The target is a transposase IS200-like domain-containing protein from Candidatus Woykebacteria.

Target sequence: MPYRKEALENDYFYHIFNRGVEKRDIYLENKDYIRFINLIKYYRILGPKIRFSLFNPQTHLIGDSTIVEVVAYCLMPNHFHFILKQSREKGISRFISDVCNSYTRYFNLRYDRVGPLFQGNFKAILIDSEEYLLHLSRYIHLNPHNAYMVSDPKLYQWSSLSEYIGVSNESFCRKEEVLSSFSPTNTYLSFINDYRNYAMSLKSINHLLLED

Starting minibinder sequence: NEAKNKLLDKIFELEDITLYLWHAAFHEVKDKEVIEMAADILFSLVRLSYAVLDSDDDDGEEGKEELRKQIERFNKIKEKYESFSSKLKELLQ

Backbone model:
Amino acid sequence: MPYRKEALENDYFYHIFNRGVEKRDIYLENKDYIRFINLIKYYRILGPKIRFSLFNPQTHLIGDSTIVEVVAYCLMPNHFHFILKQSREKGISRFISDVCNSYTRYFNLRYDRVGPLFQGNFKAILIDSEEYLLHLSRYIHLNPHNAYMVSDPKLYQWSSLSEYIGVSNESFCRKEEVLSSFSPTNTYLSFINDYRNYAMSLKSINHLLLED
Amino acid sequence: NEAKNKLLDKIFELEDITLYLWHAAFHEVKDKEVIEMAADILFSLVRLSYAVLDSDDDDGEEGKEELRKQIERFNKIKEKYESFSSKLKELLQ
Repeated sequence: MPYRKEALENDYFYHIFNRGVEKRDIYLENKDYIRFINLIKYYRILGPKIRFSLFNPQTHLIGDSTIVEVVAYCLMPNHFHFILKQSREKGISRFISDVCNSYTRYFNLRYDRVGPLFQGNFKAILIDSEEYLLHLSRYIHLNPHNAYMVSDPKLYQWSSLSEYIGVSNESFCRKEEVLSSFSPTNTYLSFINDYRNYAMSLKSINHLLLED
Repeated sequence: NEAKNKLLDKIFELEDITLYLWHAAFHEVKDKEVIEMAADILFSLVRLSYAVLDSDDDDGEEGKEELRKQIERFNKIKEKYESFSSKLKELLQ
């Protein structure tokens, strides 16, 4: 049975993720991540679209209504995770299709490749509680650190964590549902750091093994 | 590489299943231990998957031993998953 059986509904939050075909990296250079982020920013907006590659902000207008709100994202070398809120009927499906199809054309041209880049259907899990939303956001933002890509989660450029902690030039994420649970004395960053040291539990175990 | 790809398939499948059950743990059971067991499994699978991806070595003796160690790591995570799954099923009764 497919994991996503029910239709995606407006005003609900979903964990959305997919992987590259054949376990391949889908982002090879910094420019690839930047391209994908620009596609996210472009295709989240409702309205008739020309291809992103032909878009000229000097001569083309974009509306300001959304088909999805991007709550969180993490772009890993061979897969991506989103937390999305659907704003319009079929908004998530349209957004993912537009972003992934546009990116595949870019990637195939850039790396002299043909064929699909992403696995078939994206995966979707309903997020139906604030507690689950908070834990999932932390999981997503900690993925690069737990994969040993960075020594500190703040150092990973290709996730929404930098928006959440106020060090990004980007501001397109809808952060309110997550950040409303935190305060100046109990910050989102401290919430991240509570689990940051999951790899440190391995270090603690190694220390105990040395005592034996 | 076919053995490596089979291991990755198993890792990704277990990660997907665990993500769905993690949601169920929050929605149906709300048991802190079960929620934390699922998180432990998920972080372990993410870490193992990238260790496997980074180890694109040849089929020599070093490569075979590395793969054997990675399969052993996967089996330990699968044992944690079976404990998690059993506890979740018990609590759903």

All structures and effects on binding described here come from computer prediction, not from laboratory measurement.

The first design combines Asn5Asp, Ile17Trp and Phe43Glu and is predicted to bind better than the start. In the binder's first helix, Asp5 puts a negative charge near target Lys23, though with little contact, and Trp17 lies against target Met1 and Pro2, whereas the isoleucine met Tyr3. In the second helix, Phe43 rested against target Tyr139, Leu142, Asn146 and Tyr195; the glutamate keeps only Asn146. The contacts do not show which edit supplies the gain. This design becomes the current lead.

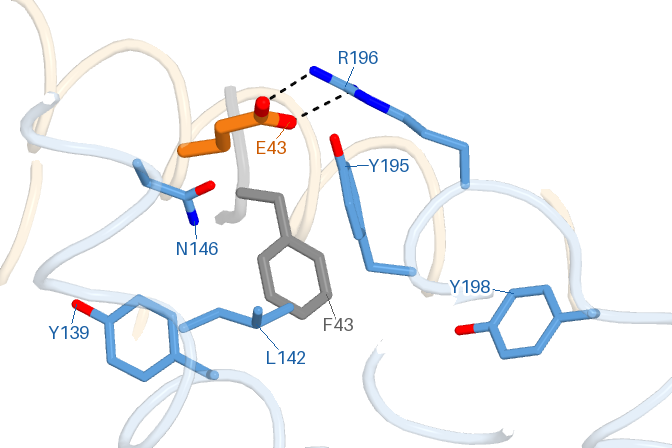
Phe43Glu near target Tyr139, Leu142, Asn146 and Tyr195, with the old side chain gray, the new one orange and target residues blue. Each close-up shows one of several predicted models, with close polar atoms joined by dashes; the discussion ignores those that don't recur across predictions.

Adding His23Arg, in the first helix, is computed to be favorable. The histidine lay against target Ile125 and Tyr132 and hydrogen-bonded to Asp128 and the Leu126 backbone. Arginine keeps these partners, packs against Leu126 and turns the Asp128 contact into a salt bridge. A long side chain with a positive tip probably suits this mix of nonpolar surface and acid. Binder Glu43 also gains a hydrogen bond to target Tyr195, and the edit is carried forward.

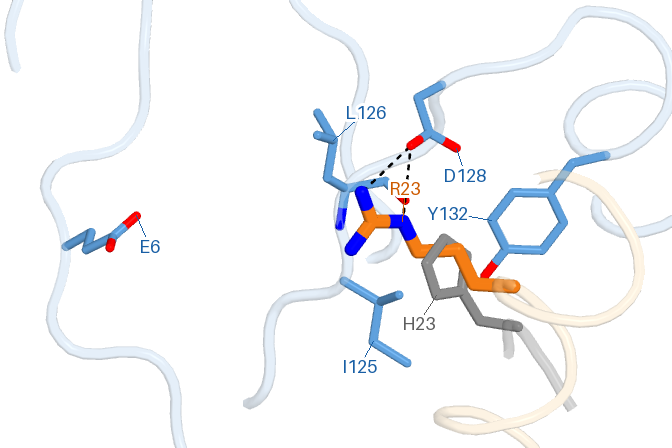
His23Arg beside target Ile125, Leu126, Asp128 and Tyr132.

With Arg23Met, Phe26Tyr and Glu43Asp, the binder is predicted to bind far more weakly than the current lead. It cannot be placed reliably, so explanations rest on the old contacts. Methionine cannot form the salt bridge to target Asp128, tyrosine adds a hydroxyl where binder Phe26 met target Glu131, Tyr132 and His135, and aspartate may be too short to reach target Tyr195.

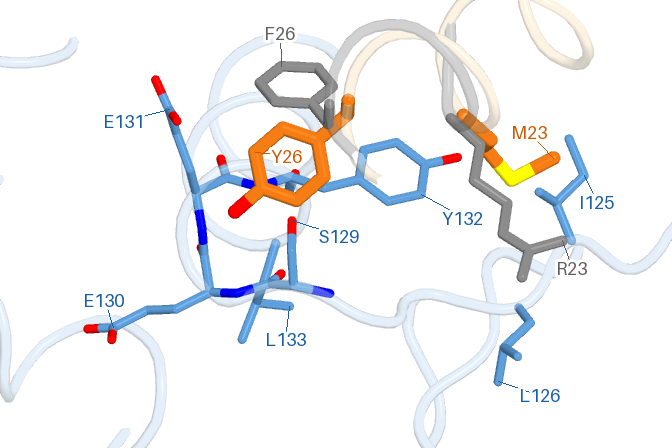
Phe26Tyr and Arg23Met laid onto the earlier pose, near target Ile125, Leu126, Glu131 and Tyr132.

The next design carries Leu8Phe, Tyr20Glu and Glu43Phe, and is predicted to bind worse. In the first helix, Phe8 only grazes target Lys23, which the leucine rested against, and Glu20 meets target Ile125 in place of the tyrosine's Met1 and Pro2. Binder Asp16 and Trp17 also lose packing. Phe43 regains its broad contact with target Tyr139, Leu142 and Tyr195 but cannot hydrogen-bond, and the extra surface does not rescue the combination.

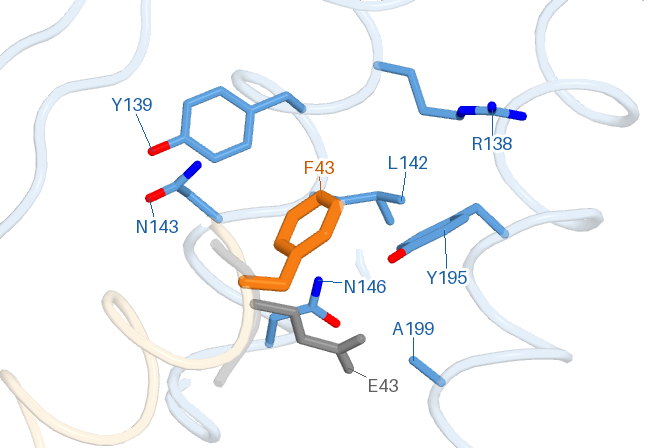
Glu43Phe among target Tyr139, Leu142, Asn146 and Tyr195.

Together, Glu15Arg, Ile35Met and Glu79His are computed to be highly unfavorable, and the binder's position becomes uncertain. Binder Glu15 formed a salt bridge with target Arg19 and a hydrogen bond with Tyr139, so arginine here would bring positive charges together. That is the likeliest cause, since binder Ile35 only skimmed the target and Glu79, in the third helix, had no lasting contact.

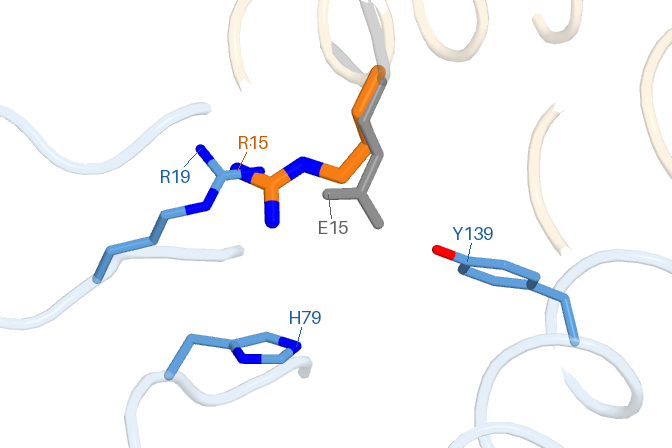
Glu15Arg laid onto the earlier pose, near target Arg19, His79 and Tyr139.

A design with Asp9Trp, Arg23Gln and Arg47Thr is predicted to bind much worse. The edits remove salt bridges from binder Asp9 to target Lys23 and from binder Arg23 to target Asp128, along with hydrogen bonds from binder Arg47 to target Tyr148 and the Asn146 backbone. The binder docks differently, with Trp9 against target Arg110, Gln23 against target Lys41 and Thr47 disengaged. These widely spaced polar contacts may together have fixed its orientation.

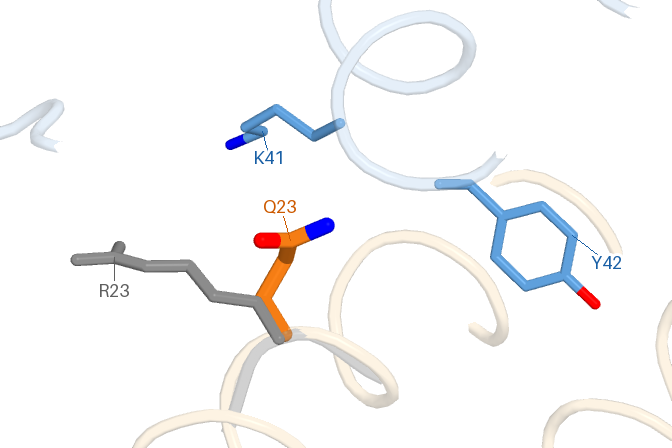
Arg23Gln near target Lys41 and Tyr42, with the old binder laid onto the new pose.

Making Leu8Glu, Glu36Leu and Lys80Asn gives a design predicted to bind far more weakly, with no dependable placement. Binder Leu8 lay along target Lys23, and Glu36, in the second helix, rested against target Tyr198; binder Lys80 had no stable partner. Glutamate might be expected to suit a lysine, and leucine a tyrosine, so the contacts do not explain the result.

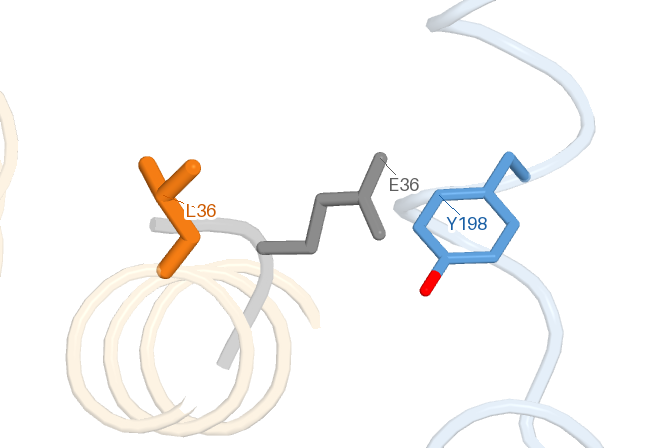
Glu36Leu beside target Tyr198.

The edits Asp9Pro, Glu36Arg and Glu43Leu are computed to be strongly unfavorable, and the pose is again unresolved. Proline removes the salt bridge to target Lys23 and may distort the first helix, because it lacks a backbone amide hydrogen. Arginine reverses the charge beside target Tyr198, and leucine gives up the hydrogen bond to target Tyr195. Any of these could contribute.

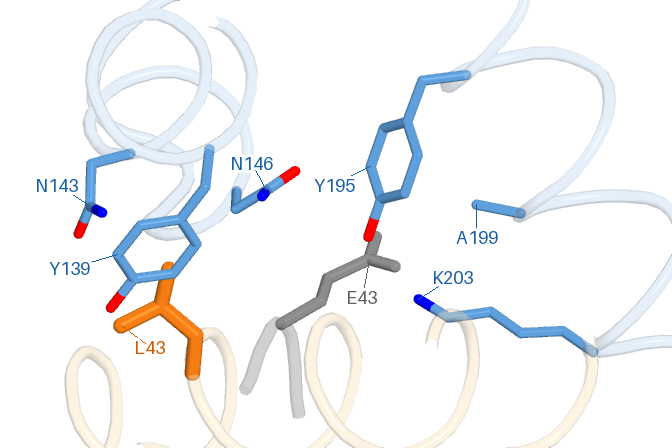
Glu43Leu laid onto the earlier pose, near target Tyr139, Asn146 and Tyr195.

With Asp16Glu, Trp22Asn and Lys80Glu, the design is predicted to bind far worse. Binder Trp22 covered target His135, Leu136 and Tyr139, whereas the small, polar asparagine only brushes Tyr132. Glu16 keeps the aspartate's salt bridge to target Lys123 but loses the one to Arg19, as does binder Glu15, although binder Asp9 now pairs with that arginine. Binder position 80 stays out of contact. The uncovered patch and rearranged charges are both plausible causes.

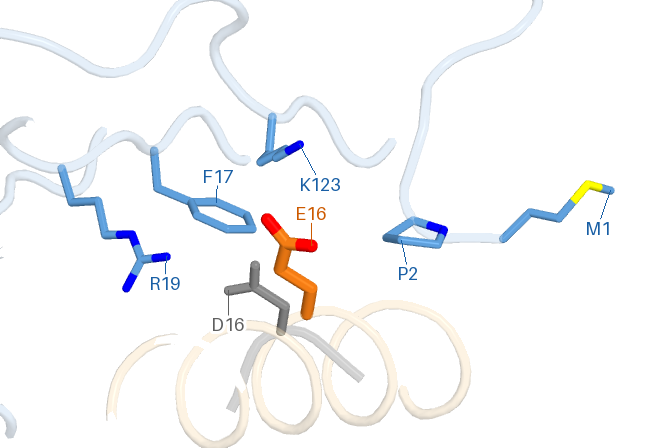
Asp16Glu near target Phe17, Arg19 and Lys123.

The combination of Trp22Phe, Arg23Lys and Glu43Asp is predicted to bind much more weakly, leaving no trustworthy pose. Each edit keeps the chemical class but shrinks the side chain. Phenylalanine offers less surface to target His135, Leu136 and Tyr139, lysine lacks arginine's broad hydrogen-bonding head for target Asp128, and aspartate has less reach toward target Tyr195. Shape may therefore matter as well as charge.

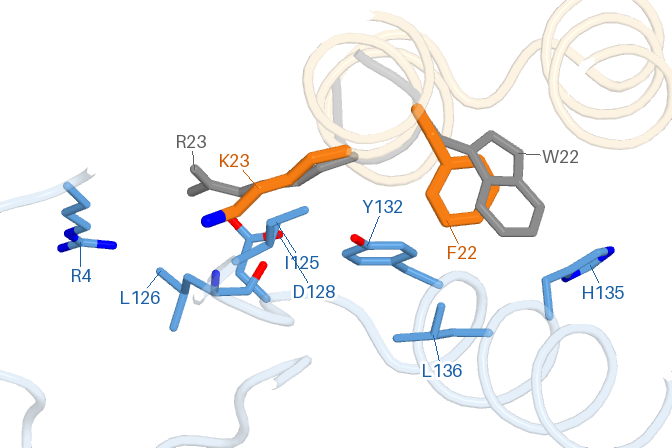
Arg23Lys and Trp22Phe laid onto the earlier pose, near target Asp128, Tyr132, His135 and Leu136.

Introducing His27Ser, Glu43Asn and Val46Thr gives a design predicted to bind more tightly. Ser27 keeps the histidine's hydrogen bond to target Asp128 with less bulk, and binder Arg23 now packs against that aspartate, though it loses its hydrogen bond to the Leu126 backbone. Asn43 hydrogen-bonds to target Asn146 in place of Tyr195. Thr46 touches only target Ala147, where valine also met Asn143 and Asn146, and binder Glu15 lets go of target Tyr139. Small polar groups may suit these polar surroundings, but no edit can be credited alone. All three enter the current lead.

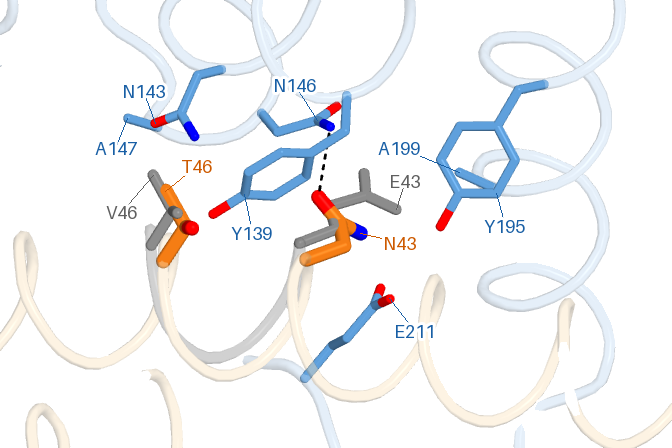
Val46Thr and Glu43Asn near target Asn143, Asn146, Ala147 and Tyr195.

Phe12Gln, Ser27Leu and Asn43Tyr are together computed to be unfavorable. Gln12 stays against target Arg19 but loses the phenylalanine's contact with target Lys23, and Leu27 touches target Asp128 without the serine's hydrogen bond. Tyr43 spreads over target Tyr139, Leu142 and Tyr195, but the hydrogen bond to Asn146 disappears, as does one from the binder's Ala39 backbone to Tyr195. Added bulk appears not to make up for these losses.

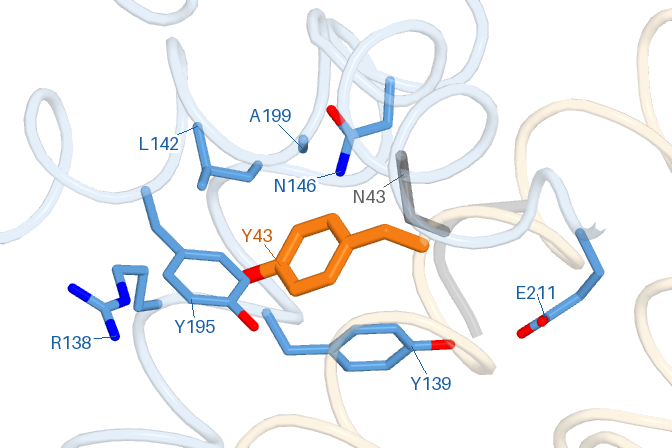
Asn43Tyr among target Tyr139, Leu142, Asn146 and Tyr195.

On its own, Lys76Glu is predicted to bind about as well as the current lead. This third-helix lysine only grazed target Leu209 and Leu210, and the glutamate has no persistent partner. Hydrogen bonds to target Tyr139 and Tyr195 appear elsewhere without clear benefit. The position seems peripheral, and the edit is not kept.

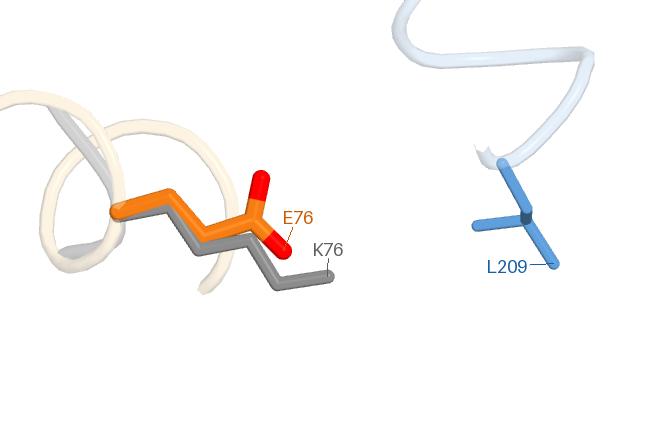
Lys76Glu near target Leu209.

A design bearing Arg23Met, Ser27Leu and Tyr50Phe is predicted to bind far worse. Met23 still meets target Ile125 and Tyr132, but neither it nor Leu27 can make the former polar contacts with target Asp128. Phe50, in the second helix, keeps most of the tyrosine's packing while losing target Met149 and the hydrogen bond to Asn78. The binder shifts, and its Leu19 parts from target Tyr139. Leaving Asp128 without a polar partner is a likely cause.

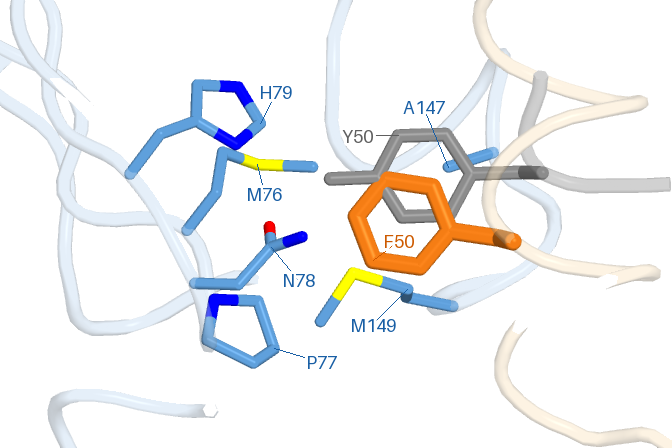
Tyr50Phe among target Met76, Pro77, Asn78, His79, Ala147 and Met149.

The single edit Tyr50Val is computed to be roughly neutral. The tyrosine lay against target Met76, Pro77, His79, Ala147 and Met149 and hydrogen-bonded to Asn78; valine reaches only Ala147. The contacts do not explain this tolerance, but it suggests that the previous design suffered mainly from its edits at binder positions 23 and 27. The current lead keeps Tyr50.

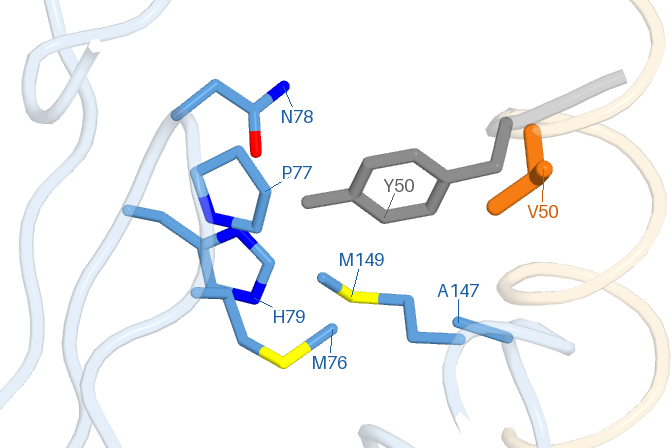
Tyr50Val among target Met76, Pro77, Asn78, His79, Ala147 and Met149.

The best design overall carries Asn5Asp, Ile17Trp, His23Arg, His27Ser, Phe43Asn and Val46Thr. It has a confidently modelled interface and is predicted to bind far better than the start.

Final sequence: NEAKDKLLDKIFELEDWTLYLWRAAFSEVKDKEVIEMAADILNSLTRLSYAVLDSDDDDGEEGKEELRKQIERFNKIKEKYESFSSKLKELLQ

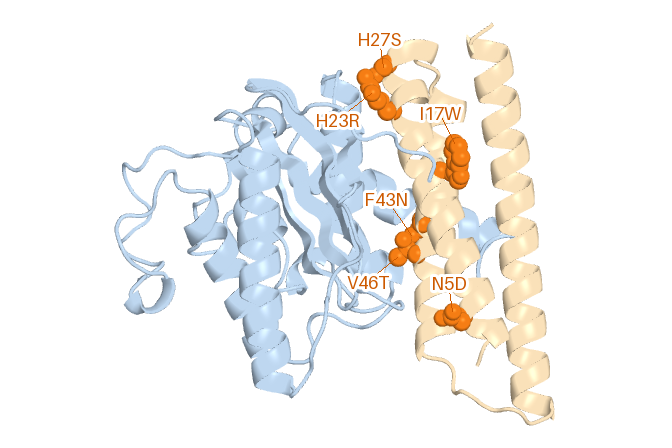
The final complex, with the target pale blue, the binder pale orange and side chains that differ from the start as orange spheres.

For this target, the predictions favor a first helix that matches charges along its length. The clearest preference is arginine at binder position 23, paired with target Asp128 and supported by a small hydrogen-bonding residue at 27. Other preferences are inferred from contacts and grouped edits. Acids at binder positions 5, 9, 15 and 16 complement target Lys23, Arg19 and Lys123. Nonpolar binder residues Leu8, Phe12, Leu19, Trp22 and Phe26 supply packing, with the large tryptophan covering target His135, Leu136 and Tyr139.

On the second helix, the predictions lean toward asparagine at position 43, facing target Asn146, threonine at 46, and arginine at 47, facing target Tyr148. Binder positions 50 and 76 tolerate the single edits tried. The predictions argue against leaving target Asp128 unpaired, placing a positive charge opposite target Arg19, shrinking binder Trp22, putting proline within the first helix, or trading hydrogen bonds for bulk at binder positions 27 and 43.